# Swapping side chains in an antibody against a yeast J domain

The starting design was an antibody Fv modelled against the J domain of DnaJ-like protein 1 from Saccharomyces cerevisiae. Everything said here about structures and binding was computed, not measured.

Target: DTEYYDLLGVSTTASSIEIKKAYRKKSIQEHPDKNPNDPTATERFQAISEAYQVLGDDDLRAKYDKYGRK

Starting design: VH: EVQLQQSGPELEKPGASVKISCKASGYNFSLSDINWVKQSNGKSLEWIGNIDDDGEYISYNQKFKGRATLTVDKSSSTAYMQLKSLTSEDSAVYYCARSLGPFSPFDYWGQGTTLTVSS VL: DIQMTQSPASLSASVGETVTITCRASKNIFNNVAWYQQKQGKSPQLLVYNAKNLKEGVPSRFSGSGSGTQFSLKINSLQPEDFGSYYCQHSFYFVSTFGGGTKLEIK

Modelled complex:
């Protein structure tokens, strides 16, 4: 399962630092305040945030890599 | 185990400055931001600002802009908040708190630093 | 500016009761709400994030709900260790704002 990595636009082998930088960039770009006329902006922003909740935590990332999304 | 250890209590006079430290341990400092929060009268919580691990991204509550300065020393995993031009209304407990990025909750908090400003 | 209006400001309850604390945002913050517990003399501790997700180690008697502008924290079957202050928070619009707090006291 690579969905969270795809949402952040990073490799499944990305370092934790690369993941943090990707999240900061993606979350700012996709924020609803930056995309006021896009009806899908909120859903995309929330998906990016969910991906980072998992991939930005070493323990949760390890579980995700092993078991996928639960 | 994630820990944020803050510097001790401060007693200052109006017009002075104070610098409070927050040393992080038990995790990779590069993976998170440090936020600063003021608690007045043991009750009200106000966010002061956020700084990332190397100081490249800093944001401030408008109320504290120009008076608060956030810095980090990445090599020591320590964040700092300097507050200048102190008044008695700055008397409060100040916390540092970790977040894993922008728009994220504050998952670990320091023990707090009491600042007393009196003439 | 986004305000977080939290109610009630204080609440008395007995061990074993169920209580609900509410938080209203002045603007849509979607699910970007966290709830914190602060025991007297201690720092705040995260209980709930993204409106409904419990932080690891938080007892299941705590639950969060809501979206948009209306949010609640529910504590089922209060235990002695649950008395203290509770705060809601958002970090959605590049700033963070806390609610005014709810002091939960033993009846």
């Amino acid at each position: 399962d690579t969905e969270y990595y795809d949402l952040l636009g990073v490799s499944t082998t990305a370092s934790s630092i690369e993941i943090k930088k990707a999240y900061r960039k993606k979350s700012i770009q996709e924020h609803p305040d930056k995309n006021p006329n896009d009806p899908t902006a909120t859903e995309r922003f929330q998906a990016i945030s969910e991906a980072y909740q998992v991939l930005g935590d070493d323990d949760l990332r390890a579980k995700y890599d092993k078991y996928g999304r639960k | 185990e994630v820990q944020l250890q803050q510097s001790g209590p401060e007693l200052e006079k109006p017009g002075a400055s104070v610098k409070i430290s927050c040393k992080a341990s038990g995790y990779n400092f590069s993976l998170s931001d440090i936020n600063w929060v003021k608690q007045s009268n043991g009750k009200s919580l106000e966010w002061i600002g956020n700084i990332d691990d190397d100081g490249e991204y800093i944001s401030y509550n408008q109320k504290f802009k120009g008076r608060a300065t956030l810095t980090v020393d990445k090599s020591s995993s320590t964040a700092y908040m300097q507050l200048k031009s102190l008044t008695s209304e700055d008397s409060a407990v100040y916390y540092c708190a970790r977040s894993l990025g922008p728009f994220s909750p504050f998952d670990y908090w320091g023990q707090g630093t009491t600042l007393t400003v009196s003439s | 500016d986004i305000q977080m209006t939290q109610s009630p400001a204080s609440l008395s309850a007995s061990v074993g009761e169920t209580v609900t604390i509410t938080c209203r945002a002045s603007k849509n913050i979607f699910n970007n709400v966290a709830w914190y517990q602060q025991k007297q003399g201690k720092s705040p501790q995260l209980l709930v994030y993204n409106a409904k997700n419990l932080k690891e180690g938080v007892p299941s008697r705590f639950s969060g709900s809501g979206s948009g502008t209306q949010f609640s924290l529910k504590i089922n079957s209060l235990q002695p260790e649950d008395f203290g202050s509770y705060y809601c928070q958002h970090s959605f619009y590049f700033v963070s704002t806390f609610g005014g707090g709810t002091k939960l006291e033993i009846k």

Numbering is sequential along each chain. H: and L: mark the heavy and light chains, and unprefixed residues, such as histidine H31, are the target's.

The Fv lay across a mostly helical surface. At one end, H:D33 and H:D53 formed salt bridges with K20, and H:D33 also reached R24. In the middle, H:F103 rested against S27, H31 and F45. The aromatics L:F92, L:Y93 and L:F94 covered the stretch around H31, while L:F30 touched T42.

## Round 1

With P to I at position H:102, the binder was predicted to bind better, and this became the working design. Proline had packed against Y23 and R24, with a backbone hydrogen bond to Y23. Isoleucine met I28 instead, plausibly a good hydrophobic match. Contacts also shifted around the first heavy loop, so the benefit may not have been purely local.

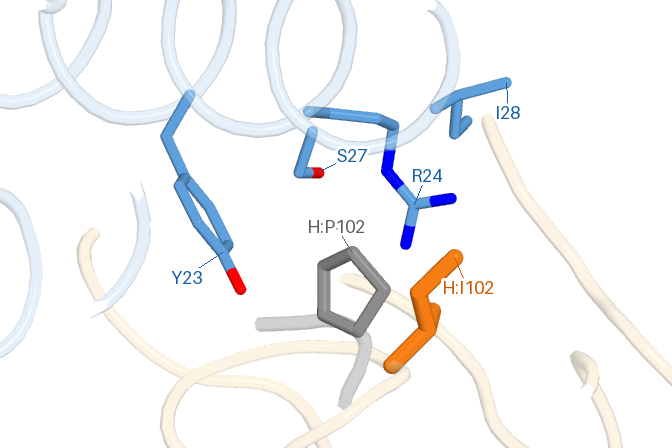
P to I at H:102 near Y23, R24, S27 and I28, with the old side chain gray, the new one orange and target residues blue. In every panel, a dashed line is a polar contact in that particular model; the discussion ignores those that don't recur across predictions.

## Round 2

Swapping N to F at position L:32 raised the predicted affinity and was kept. Asparagine had made no steady contact, whereas phenylalanine lay against F45 and S49. The ring probably covered nonpolar surface that the small amide had left unused.

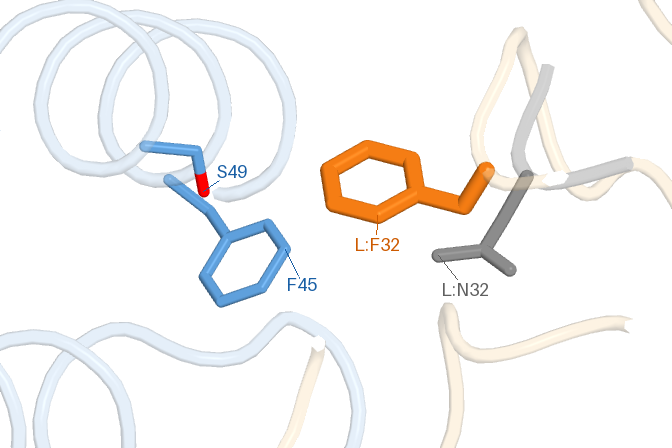
N to F at L:32, with F45 and S49.

## Round 3

With F to R at position H:103 and F to W at position L:30, predicted engagement fell sharply, and both were dropped. The phenylalanines had contacted S27, H31 and F45, and T42 and Q46, respectively. The variant had no reliable placement on the target. Burying a charge beside F45 seemed a likely problem, though the bulkier tryptophan could have contributed.

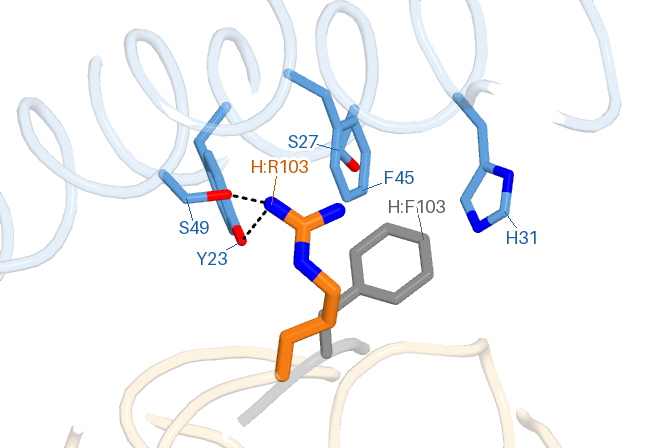
F to R at H:103, with Y23, S27, H31, F45 and S49.

## Round 4

Together, L to A at position H:31 and F to Y at position L:92 were expected to weaken the complex and were set aside. Alanine lost leucine's packing on S16 and I17. Tyrosine kept the contacts with H31 and P32 and hydrogen-bonded to D33, but left F45. Either loss of packing could have mattered.

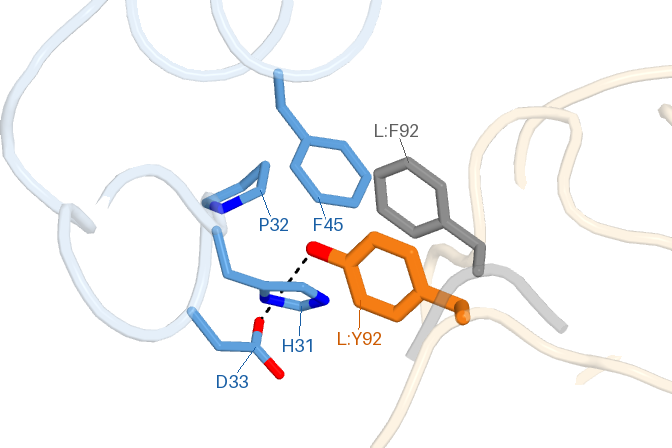
F to Y at L:92, with H31, P32, D33 and F45.

## Round 5

When S to L at position H:30 was combined with L to A at H:31 and F to Y at L:92, modelled binding was weaker than the working design's, so none was kept. H:L30 lost serine's contact with I17 and its backbone bond to K20, while H:A31 moved toward Y52 and G56. L:Y92 again bonded to D33, now leaving both P32 and F45. The added hydrogen bonds apparently did not offset the losses.

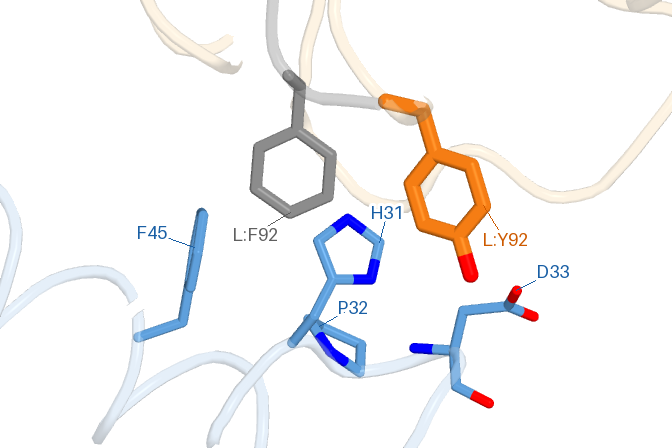
F to Y at L:92, shown beside H31, P32, D33 and F45.

## Round 6

S to V at position H:30 with D to N at position H:53 left the predicted interaction about the same, and the working design stood. Valine kept the backbone bond to K20 but lost I17. Asparagine gave up the salt bridge to K20, but H:D52 formed one, suggesting that neighbouring acids could cover for each other.

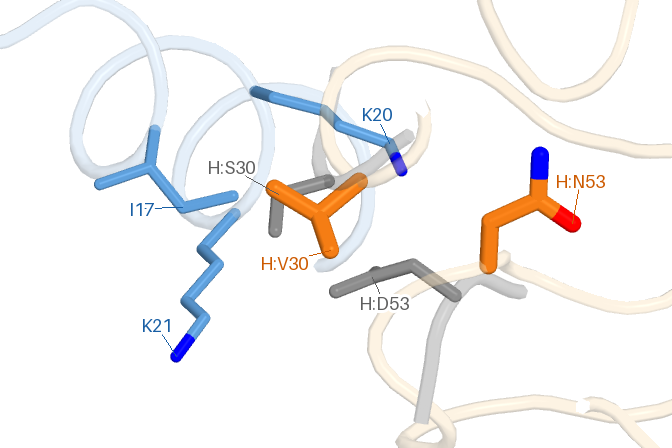
S to V at H:30 and D to N at H:53, with I17, K20 and K21.

## Round 7

With G to E at position H:55 and F to L at position L:30, the binder was predicted to bind better, and both were carried forward. Leucine kept the packing on T42 and Q46, so a ring was not required there. H:55 made no steady contact before or after, but H:E56 gained a salt bridge to R24, and H:I102 gained packing and a backbone bond with Y23. Extra negative charge may have suited this basic helix, although neither swap was tested alone.

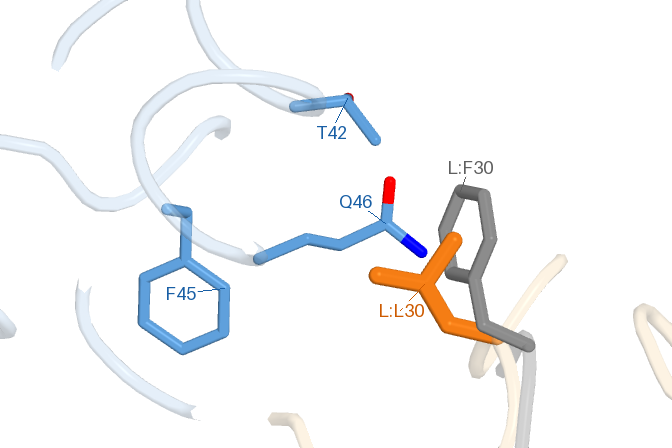
F to L at L:30, with T42, F45 and Q46.

## Round 8

Swapping L to Y at position L:30 and Y to H at position L:93 lowered the predicted affinity, and both were discarded. L:Y30 hydrogen-bonded to T42 but lost Q46, while L:H93 bonded to D33 but lost H31. H:I102 also let go of Y23, and L:F32 of S49. Once more, new polar bonds seemed a poor trade for packing.

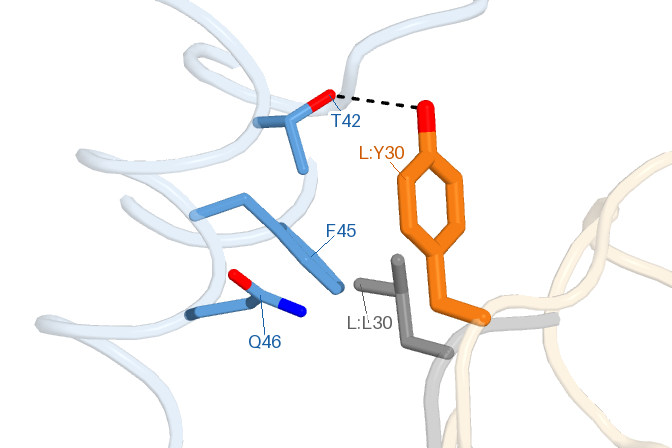
L to Y at L:30, with T42, F45 and Q46.

## Round 9

With L to A at position H:31 alone, predicted engagement was essentially unchanged, and leucine stayed. Alanine still touched S16 but no longer I17, so that packing looked dispensable. This pointed toward L:Y92 as the liability in rounds 4 and 5, though the background had since changed.

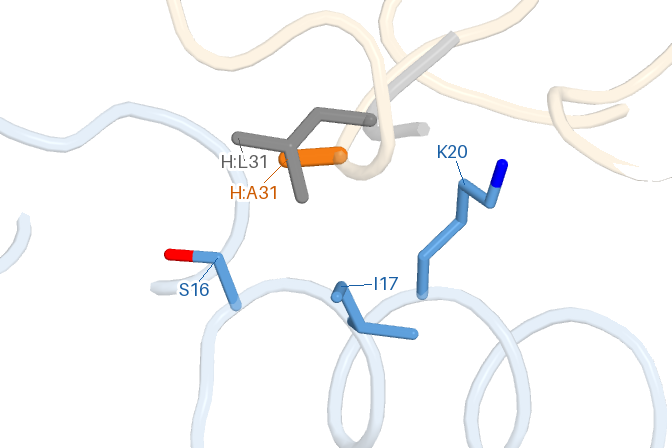
L to A at H:31, with S16, I17 and K20.

## Round 10

Combining I to T at position H:58, L to N at position L:30 and F to E at position L:32 was expected to weaken the complex greatly, and the set was rejected. No dependable binding pose emerged. H:I58 had made no steady contact, but the light-chain residues had covered T42, Q46, F45 and S49. Putting an amide and a charge on that patch was the likeliest cause.

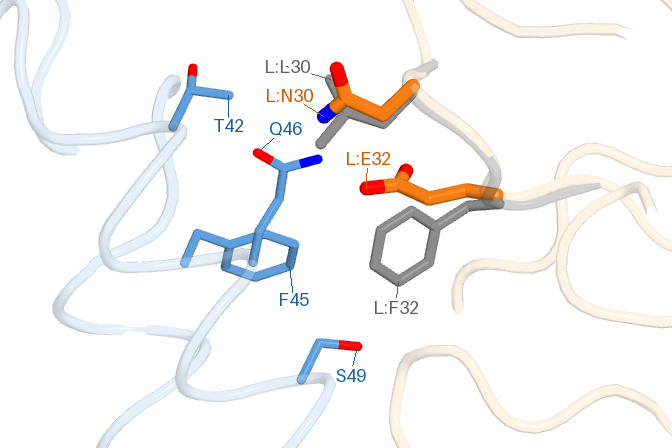
L to N at L:30 and F to E at L:32, laid onto the earlier design's pose, with T42, F45, Q46 and S49.

## Round 11

When L to A at position H:31, I to P at position H:102 and L to Y at position L:30 were applied, modelled binding weakened, and none was retained. Proline held Y23 and R24 but lost I28, and tyrosine again traded Q46 for a bond to T42. R24 lost its bridges to H:D52 and H:E56 while gaining H:D33. The alanine only grazed the target, but it had been tolerated alone, so the other swaps were likelier culprits.

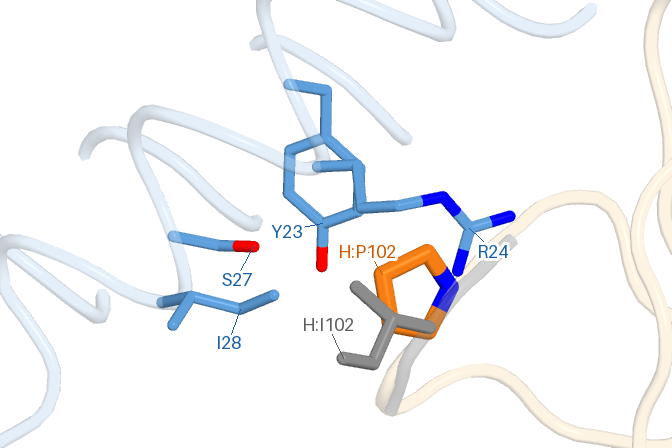
I to P at H:102, with Y23, R24, S27 and I28.

## Round 12

Y to G at position H:57 undermined the predicted interaction, so tyrosine remained. Its ring had lain against R24 and I28, whereas glycine hardly reached R24. Salt bridges from H:D52 to R24 and from H:E56 to K21 and R24 also disappeared. The tyrosine probably both supplied packing and steadied the acidic loop.

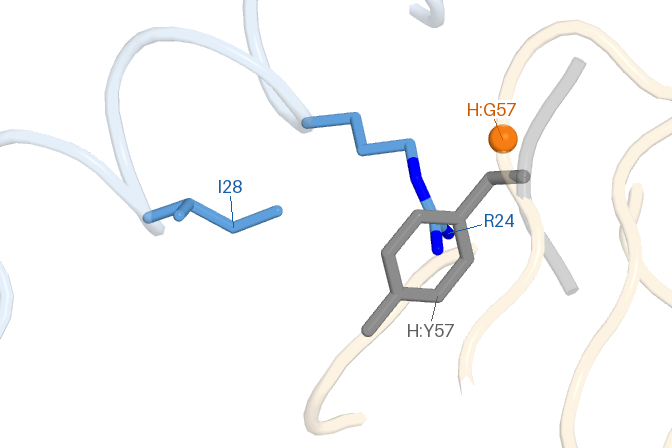
Y to G at H:57, with R24 and I28.

## Round 13

With S to H at position H:32, the binder was predicted to bind better, and the swap joined the working design. Both residues made the same backbone bond to K20. H:L100 gained packing on Y52, while H:I102 lost its packing on Y23 and L:F92 on H31. These mixed changes did not clearly explain the gain.

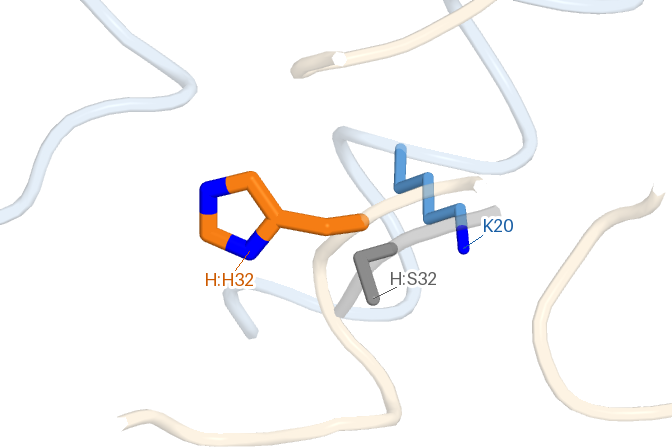
S to H at H:32, with K20.

## Round 14

Swapping S to T at position H:104, V to L at position L:33 and S to Y at position L:96 raised the predicted affinity, and all were kept. None of the old residues had steadily touched the target, and of the new ones only threonine brushed Y23. Better support for the binding loops was conceivable, but the contacts offered no real explanation.

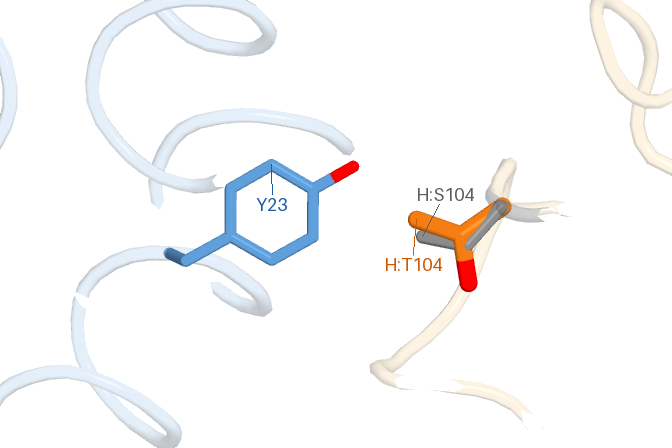
S to T at H:104, with Y23.

## Round 15

With E to D at position H:56, Y to S at position L:93 and F to S at position L:94, predicted engagement held about level, and the swaps were not adopted. Aspartate preserved the bridges to K21 and R24. The serines gave up nearly all the rings' packing on I28, H31, D33 and K34. A new bridge from L:K27 to D33 and renewed L:F92 packing on H31 may have compensated.

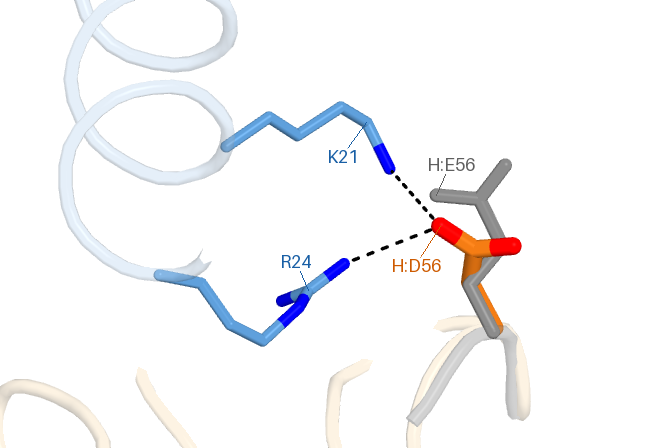
E to D at H:56, with K21 and R24.

## Round 16

D to S at position H:52 with N to S at position L:31 was expected to leave the complex about as strong, and neither was kept. H:52 lost its salt bridge to R24, as did H:E56, and L:31 lost its hydrogen bond to Q46. H:I102 regained packing on Y23. Those polar links seemed expendable in this setting.

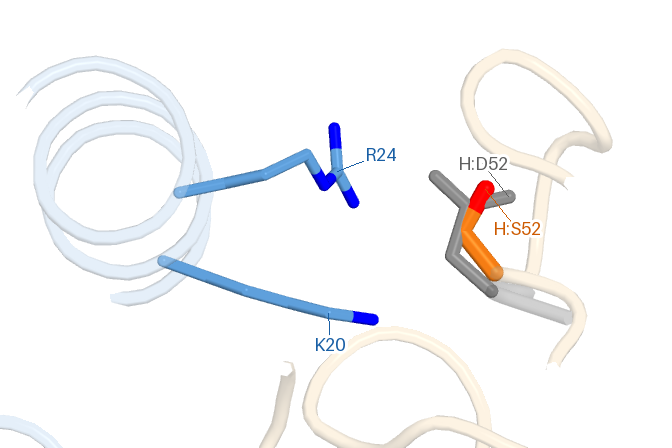
D to S at H:52, with K20 and R24.

## The final design and what the target wants

The best design came from round 14, with a confidently modelled interface and far better predicted binding than the start. It carried H:H32, H:E55, H:I102, H:T104, L:L30, L:F32, L:L33 and L:Y96.

Final design: VH: EVQLQQSGPELEKPGASVKISCKASGYNFSLHDINWVKQSNGKSLEWIGNIDDDEEYISYNQKFKGRATLTVDKSSSTAYMQLKSLTSEDSAVYYCARSLGIFTPFDYWGQGTTLTVSS VL: DIQMTQSPASLSASVGETVTITCRASKNILNFLAWYQQKQGKSPQLLVYNAKNLKEGVPSRFSGSGSGTQFSLKINSLQPEDFGSYYCQHSFYFVYTFGGGTKLEIK

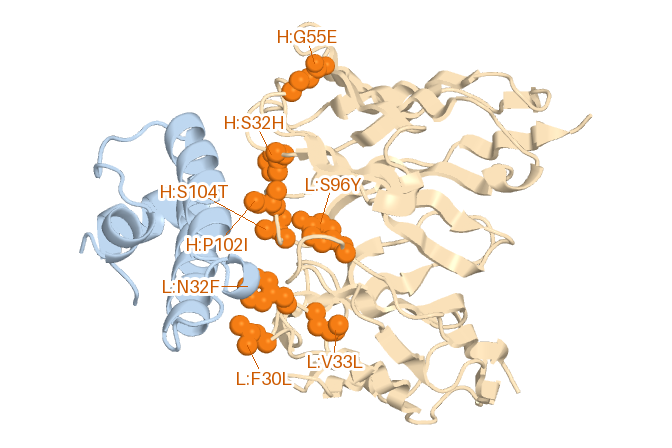
The final complex, with the target pale blue, the binder pale orange and side chains that differ from the start as orange spheres.

The predictions favored nonpolar cover from I28 across H31 to F45: isoleucine at H:102, tyrosine at H:57, and phenylalanines at L:32, H:103 and L:92, with leucine at L:30 against T42 and Q46. The evidence was cleanest for the first three, which were tested singly. Histidine at H:32 also helped on its own, for unclear reasons.

Opposite K20, K21 and R24, the models favored an acidic cluster drawn from H:33 and H:52 to H:56, though individual bridges looked replaceable. H:31 tolerated a smaller residue, as did L:93 and L:94 in combination.

The predictions argued against stripping the side chain from H:57 and, on evidence from combined swaps, against charges at H:103 or L:32 and tyrosine at L:30 or L:92. Variants that traded packing for hydrogen bonds to D33 or T42 consistently fared worse in the models.